# Reading a nanobody interface on a bacterial thermonuclease

Our target is a bacterial protein of the thermonuclease family, or possibly one domain of it.

Target sequence: MSSTAPSNSENDLYTYKAKITSVYDGDTVTANVDLGFKTWAHGEKIRLYRINTPEVRGVERPQGLISRDWLREKLMDKEVLIRTVRDKKGKYGRYLAEIFLDGVNINEQLVEEGLAEYKEY

The site we are looking at combines helical surfaces with neighboring loops, and it carries both acidic and nonpolar side chains. Our binder is a nanobody of 126 residues.

Starting design: QVQLVESGGGLVQPGGSLRLSCAASGSVFRRQLMGWYRQAPGKQRELVAHIGIKGYTYYADSVKGRFTISRDNAKNTVYLQMNSLKPEDTAVYYCNEFRITAQSGGRPRPSYIESWGQGTQVTVSS

The predicted pose of the binder on its target:
Amino acid sequence: MSSTAPSNSENDLYTYKAKITSVYDGDTVTANVDLGFKTWAHGEKIRLYRINTPEVRGVERPQGLISRDWLREKLMDKEVLIRTVRDKKGKYGRYLAEIFLDGVNINEQLVEEGLAEYKEY
Amino acid sequence: QVQLVESGGGLVQPGGSLRLSCAASGSVFRRQLMGWYRQAPGKQRELVAHIGIKGYTYYADSVKGRFTISRDNAKNTVYLQMNSLKPEDTAVYYCNEFRITAQSGGRPRPSYIESWGQGTQVTVSS
């Protein structure tokens, strides 16, 4: 079993402390990310990896607000751990990540409540 | 196919209480988000309350503190306890189930399946 020590080879997963500063919908948040060495990435958009929630606009709005408000209640202004996938922004300027609050994977918790569903690739 | 049947509506005086029930057919109830919506004459249908699979509840601001949603998975039933009723609560109340489906292929956004009951009238009048 290999160590969990950090690696900078290719697309290894990266874990950072972050503070959630806004929640746009049930699968998109903004965070200030602690990169270490007194360096912060301010205002980073984070897309919750492998899940979808309903849209907060249009016909899905009532359901989308439920997922968003759940996520706001859990994460707003909280210090979390984010674990990014490939440590780069995608096409829409967002990092794909899992979010952990006090050791609990929030992406999974959303699915367990039925507020999100797994995204097929 | 899920069928939803609401009951418990009626005429009640302001300040009164009613308990709505929504019976769902089939075992899929345990995997469905359940909610109550209402529609007053001339207005759009609005979300009243929602309950998640693990029991997270959500309420519209207009009903917080007065209404309580609950579910009984053994009976495949969701309830809406409505207390301190006001004339503005007068509406047809609809039970809804909602499920986000897995998205595959090239679509960037989720799809969903939902079902609606036929509604039960609640009238709050002196």

Numbering runs sequentially along each chain, without an antibody numbering scheme. At the outset, the binder's CDR2 meets the target's helices around I66, W70 and E113, while CDR3 reaches the loops around target P54 and L115.

All the structures and binding outcomes here are predictions, with no affinity measurements behind them. At each step, we mutate the current lead, the best design so far, and compare the variant with it. Mutations always refer to the binder.

## Step 1: L33D and E114V

We begin with L33D and E114V, and the predicted effect is strongly negative. Binder L33, in CDR1, had rested against target G114, while binder E114, in CDR3, only grazed target Q63. The variant cannot be placed reliably, so we have no new contacts to read. An aspartate may be costly in a spot that suited leucine, but we keep neither mutation.

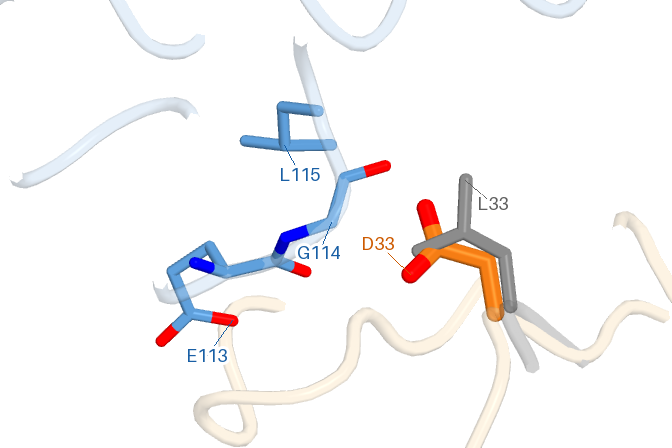
L33D near target E113, G114 and L115, with the variant laid onto the earlier pose, the old side chain in gray, the new one in orange and target residues in blue. These views use one predicted model apiece and draw its polar contacts as dashes; the description keeps to bonds found in a majority of the models.

## Step 2: A102P and Y112I

Two CDR3 mutations, A102P and Y112I, give a large predicted gain. Alanine had hardly reached target E117, and proline now sits against it. Tyrosine had leaned on target E60, whereas isoleucine also contacts P54 and Q63. Binder F98 picks up target I66, and binder E114 hydrogen-bonds to Q63, although CDR2 gives up some backbone bonds to target E113.

A compact side chain at 112 and a stiffer loop plausibly help CDR3 settle, though we cannot divide the credit. This pair becomes the current lead.

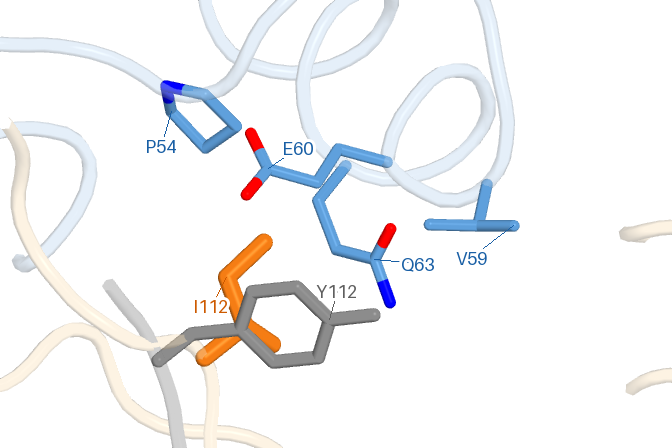
Y112I beside target P54, V59, E60 and Q63.

## Step 3: K54R and I100L

With K54R and I100L, the design ranks better. In CDR2, lysine had formed a salt bridge with target E112, and arginine's broader charged group reaches E113 as well. In CDR3, leucine keeps isoleucine's contacts with target P54 and L115 but trades E117 for A116, giving it more nonpolar surroundings. Either change could help, and we carry both forward.

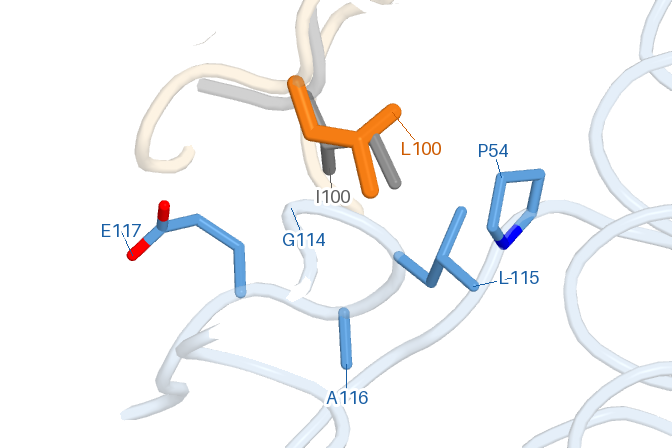
I100L among target P54, G114, L115, A116 and E117.

## Step 4: L33R, L100Q, P108R and R109P

The calculation strongly disfavors L33R, L100Q, P108R and R109P together. Arginine at 33 adds hydrogen bonds to target Q63 and the G114 backbone, but look at CDR3. Glutamine at 100 loses leucine's contacts with target L115 and A116. Binder P108 had made a backbone bond to target N52, and R109 had formed salt bridges with target E55 and E60; neither replacement holds a steady contact. The added hydrogen bonds apparently cannot pay for those losses.

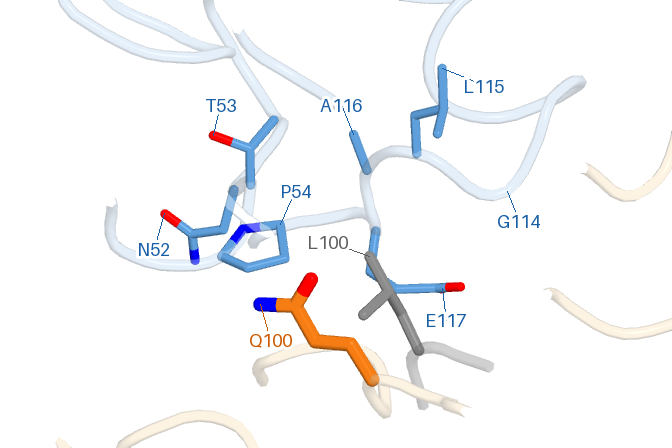
L100Q with target N52 to P54 and G114 to E117.

## Step 5: Y56L and R109H

Y56L with R109H is expected to reduce affinity. In CDR2, tyrosine had contacted target W70 and E73 and hydrogen-bonded to the backbone of D69 and W70. Leucine keeps W70 and gains E113, but loses those bonds and E73. Histidine at 109 hydrogen-bonds to target E55 and the T53 backbone, without arginine's salt bridges. Being mostly uncharged, it is probably a poorer partner for these glutamates. The current lead stays.

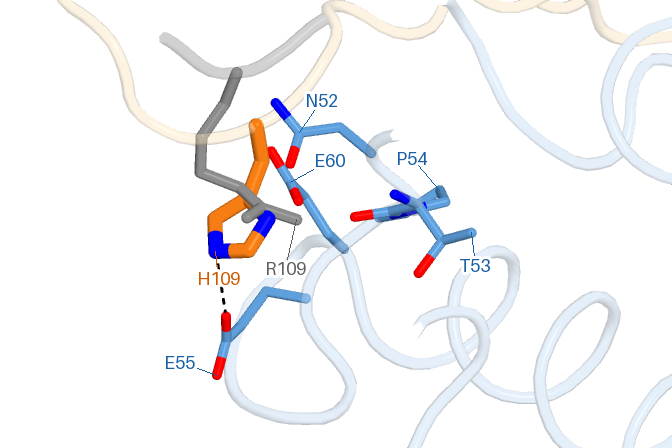
R109H near target N52, T53, P54, E55 and E60.

## Step 6: Y58Q, F98L, R109Y and I112T

Next come Y58Q, F98L, R109Y and I112T, for a large predicted loss. In the current lead, binder Y58 covers target I66 and D69, F98 covers Q63 and I66, and I112 meets P54, E60 and Q63. These side chains become smaller or more polar just as position 109 loses its charge. No dependable pose emerges, so we cannot tell which change matters most.

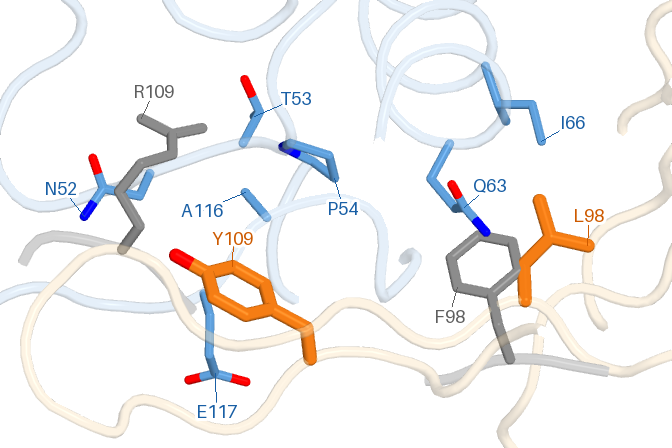
R109Y and F98L, laid onto the earlier pose, with target residues including P54, Q63, I66 and E117.

## Step 7: L33V and R109K

The pair L33V and R109K ranks worse. Valine keeps leucine's contacts with target G114 and L115. Lysine still lies against target E55, but it loses the salt bridges and the bond to the T53 backbone. That suggests arginine's shape and hydrogen-bond donors matter along with its charge, although the valine may also contribute.

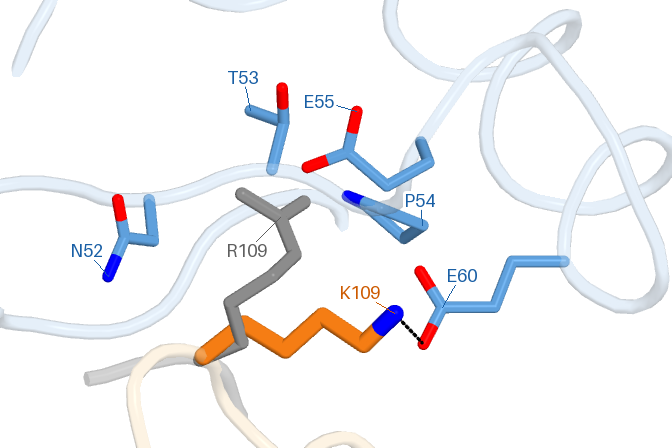
R109K alongside target N52, T53, P54, E55 and E60.

## Step 8: R54Q and P102D

For R54Q and P102D, the predicted effect is negative. Glutamine at 54 still touches target E113, but arginine's salt bridges to E112 and E113 are gone. Aspartate at 102 puts a negative charge beside target E117, where proline had rested. Removing an attraction and adding a repulsion offers a likely explanation.

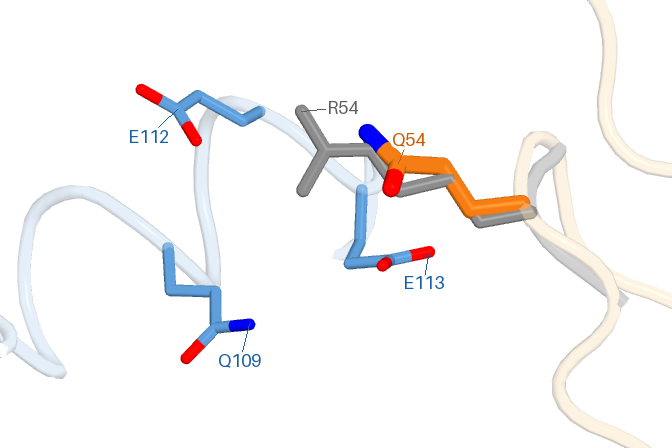
R54Q near target Q109, E112 and E113.

## Step 9: R31N and P108R

R31N and P108R leave the ranking about where it was. Position 31, in CDR1, has no lasting target contact as either residue. Arginine at 108 loses the backbone bond that proline made to target N52, so that bond seems dispensable. With no predicted gain, we keep the current lead.

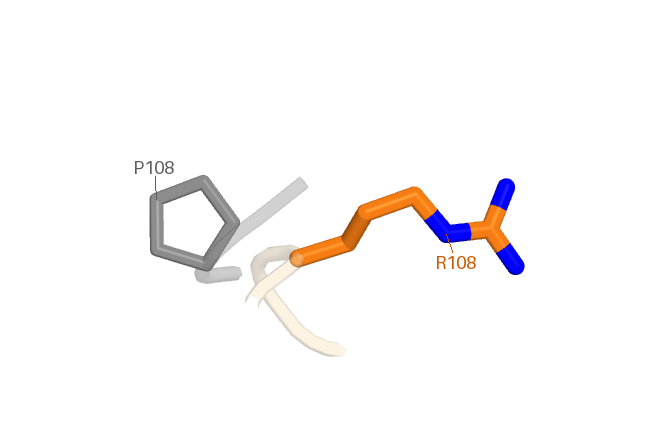
P108R, with no target residue close enough to be drawn.

## Step 10: Y56I and P108R

Combining Y56I with P108R ranks far worse. Isoleucine retains only target W70, giving up tyrosine's contact with E73 and its bonds to the helix backbone. Arginine at 108 just brushes target N52. Since P108R was tolerated in step 9, suspicion falls on position 56, where a short, branched side chain probably covers too little of the helix.

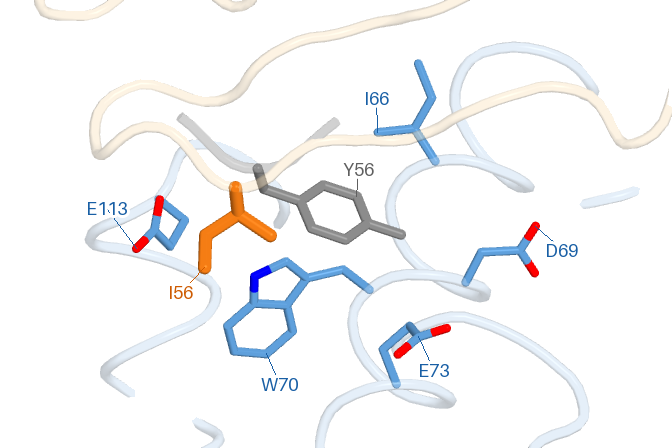
Y56I with target I66, D69, W70, E73 and E113.

## Step 11: Y56W and E114Q

The calculation is essentially indifferent to Y56W with E114Q. Tryptophan lies across target D69, W70 and E73, and a hydrogen bond to E73 replaces tyrosine's bonds to the backbone. Glutamine at 114 bonds to target Q63, as glutamate did. These look like even exchanges, and the current lead is unchanged.

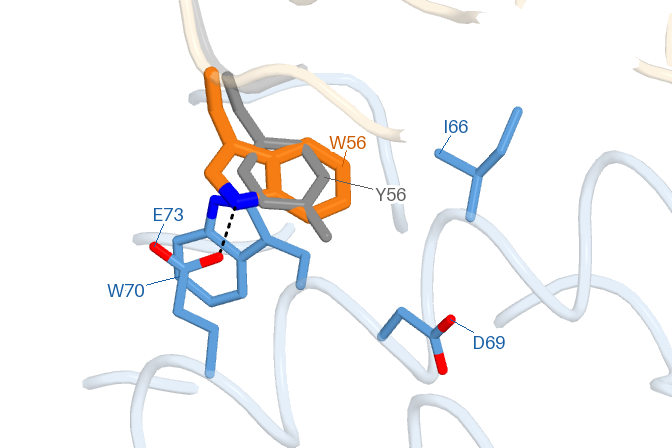
Y56W against target I66, D69, W70 and E73.

## Step 12: R54N and L100H

R54N and L100H are expected to reduce affinity sharply. Asparagine cannot supply arginine's salt bridges to target E112 and E113, and histidine brings a polar ring to leucine's place among target P54, L115 and A116. Those are inferences from the current lead, because the variant's position on the target is uncertain.

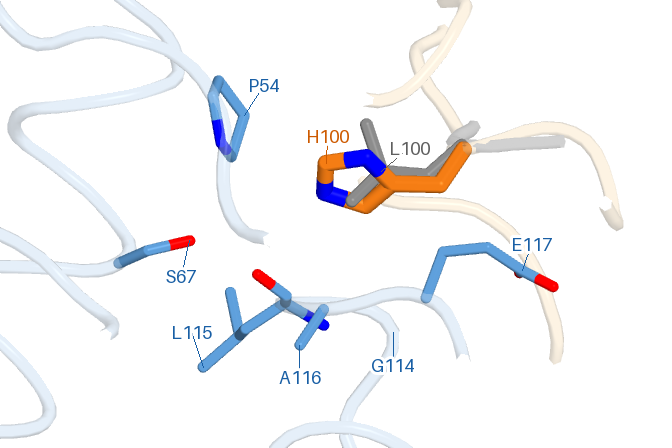
L100H with target P54, S67 and G114 to E117.

## Step 13: H50M and L100V

H50M plus L100V brings a large predicted loss. Methionine, in CDR2, contacts target I66 as histidine did. Valine keeps target P54 and A116 and adds N52, T53 and E117, but loses L115. Nearby, binder P110 comes away from target N52 and E117. The shorter side chain may reseat CDR3 unfavorably, though the contacts do not clearly explain so large a drop.

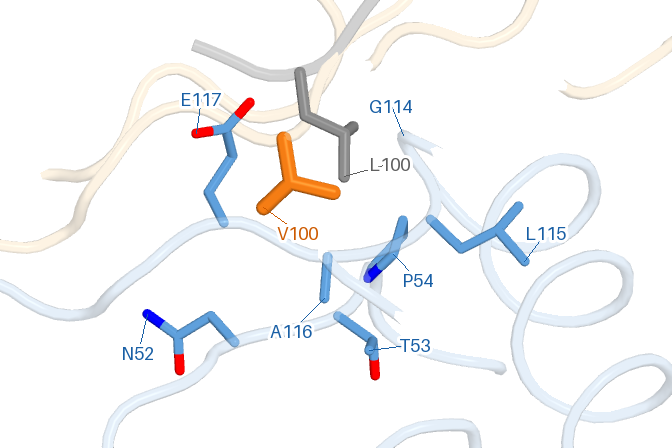
L100V among target N52 to P54 and G114 to E117.

## Step 14: H50F, I53F, L100I and R109Q

The set H50F, I53F, L100I and R109Q is heavily disfavored by the calculation, and no convincing pose is found. Phenylalanines may crowd the places where binder H50 met target I66 and binder I53 met target E113. Meanwhile, position 109 loses its charge beside target E55 and E60. Isoleucine at 100 supported a pose in earlier designs, so it is unlikely to be the whole explanation.

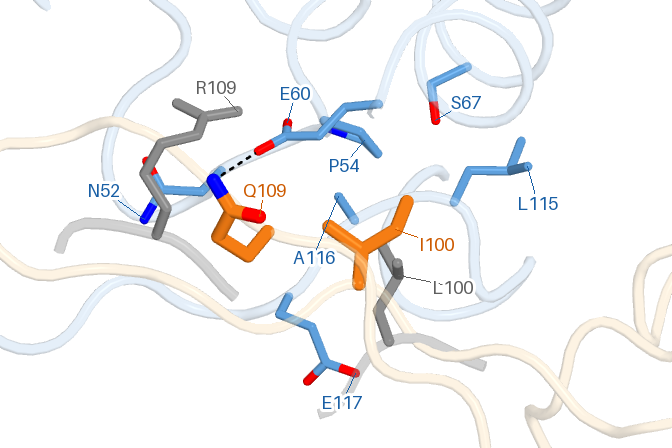
L100I and R109Q with target residues including N52, P54, E60 and L115.

## Step 15: V28D, G52T, Y56W and E114Q

Together, V28D, G52T, Y56W and E114Q produce a predicted gain. Positions 56 and 114 behave as in step 11, which points us toward the other two mutations. Position 28, in CDR1, makes no steady contact before or after. At 52, in CDR2, glycine made none either, but threonine hydrogen-bonds to target E113 and rests against L115.

Binder I53 also regains its backbone bond with target E113, while binder R54 loses its salt bridge to that residue. Threonine, with a hydroxyl and a methyl for this mixed surface, is the likeliest contributor, though it is never tested alone. All four mutations enter the current lead.

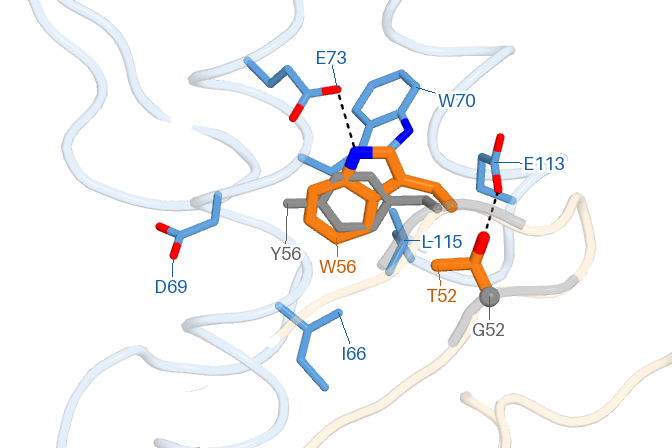
Y56W and G52T with target I66, D69, W70, E73, E113 and L115.

## Step 16: R54H, W56N, Y58H and I112N

With R54H, W56N, Y58H and I112N, the design ranks much worse, and the pose shifts. Histidine at 54 loses the salt bridge to target E112. Asparagine at 56 leaves target D69, W70 and E73 to bond with E113, while histidine at 58 moves from target I66 and D69 to E73. Asparagine at 112 keeps only a glancing contact with target Q63. The new polar contacts seem a poor substitute for the lost packing and charge pairing.

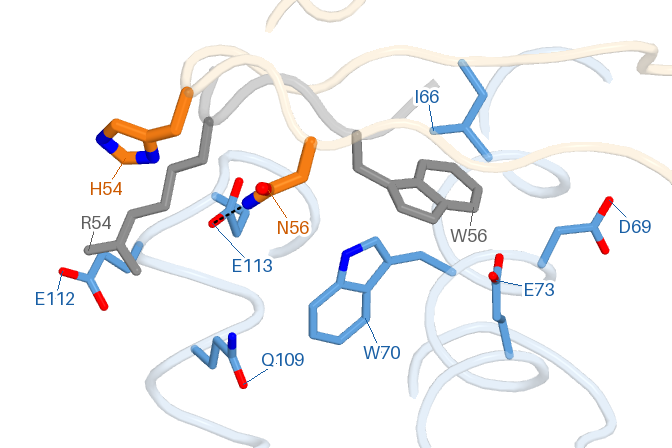
W56N and R54H with target residues including D69, W70, E73, E112 and E113.

## The resulting design

The best design overall comes from step 15 and carries V28D, G52T, K54R, Y56W, I100L, A102P, Y112I and E114Q. It ranks far better than the start, and its interface is predicted with confidence.

Final design: QVQLVESGGGLVQPGGSLRLSCAASGSDFRRQLMGWYRQAPGKQRELVAHITIRGWTYYADSVKGRFTISRDNAKNTVYLQMNSLKPEDTAVYYCNEFRLTPQSGGRPRPSIIQSWGQGTQVTVSS

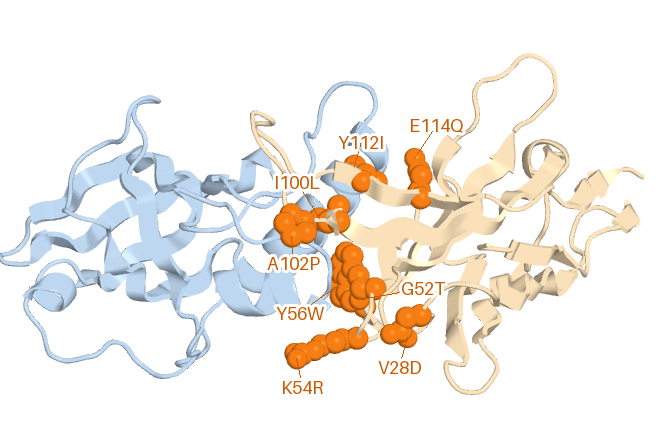
The whole final complex, with the target in pale blue, the binder in pale orange and side chains that differ from the start as orange spheres.

## What this target wants from a binder

Most of our evidence comes from grouped mutations, so individual preferences are inferences. Along the target helix from P62 to E73, the predictions favor broad packing: tyrosine or tryptophan at binder position 56, supported by Y37, L47, H50, Y58 and F98. Around target P54, they favor leucine at binder position 100, reaching L115, and isoleucine at 112, reaching Q63.

At the acidic patches, the predictions favor arginine at binder position 54 for target E112, and at 109 for target E55, even though the latter also comes near target R47. A small hydroxyl-bearing residue at binder position 52 appears to suit target E113 and L115, and proline at 102 fits against E117.

The predictions argue against shrinking the aromatic at binder position 56, making 100 or 112 polar, replacing either of those arginines, or placing an acid beside target E117. They favor keeping the nonpolar packing intact and adding polar contacts around it.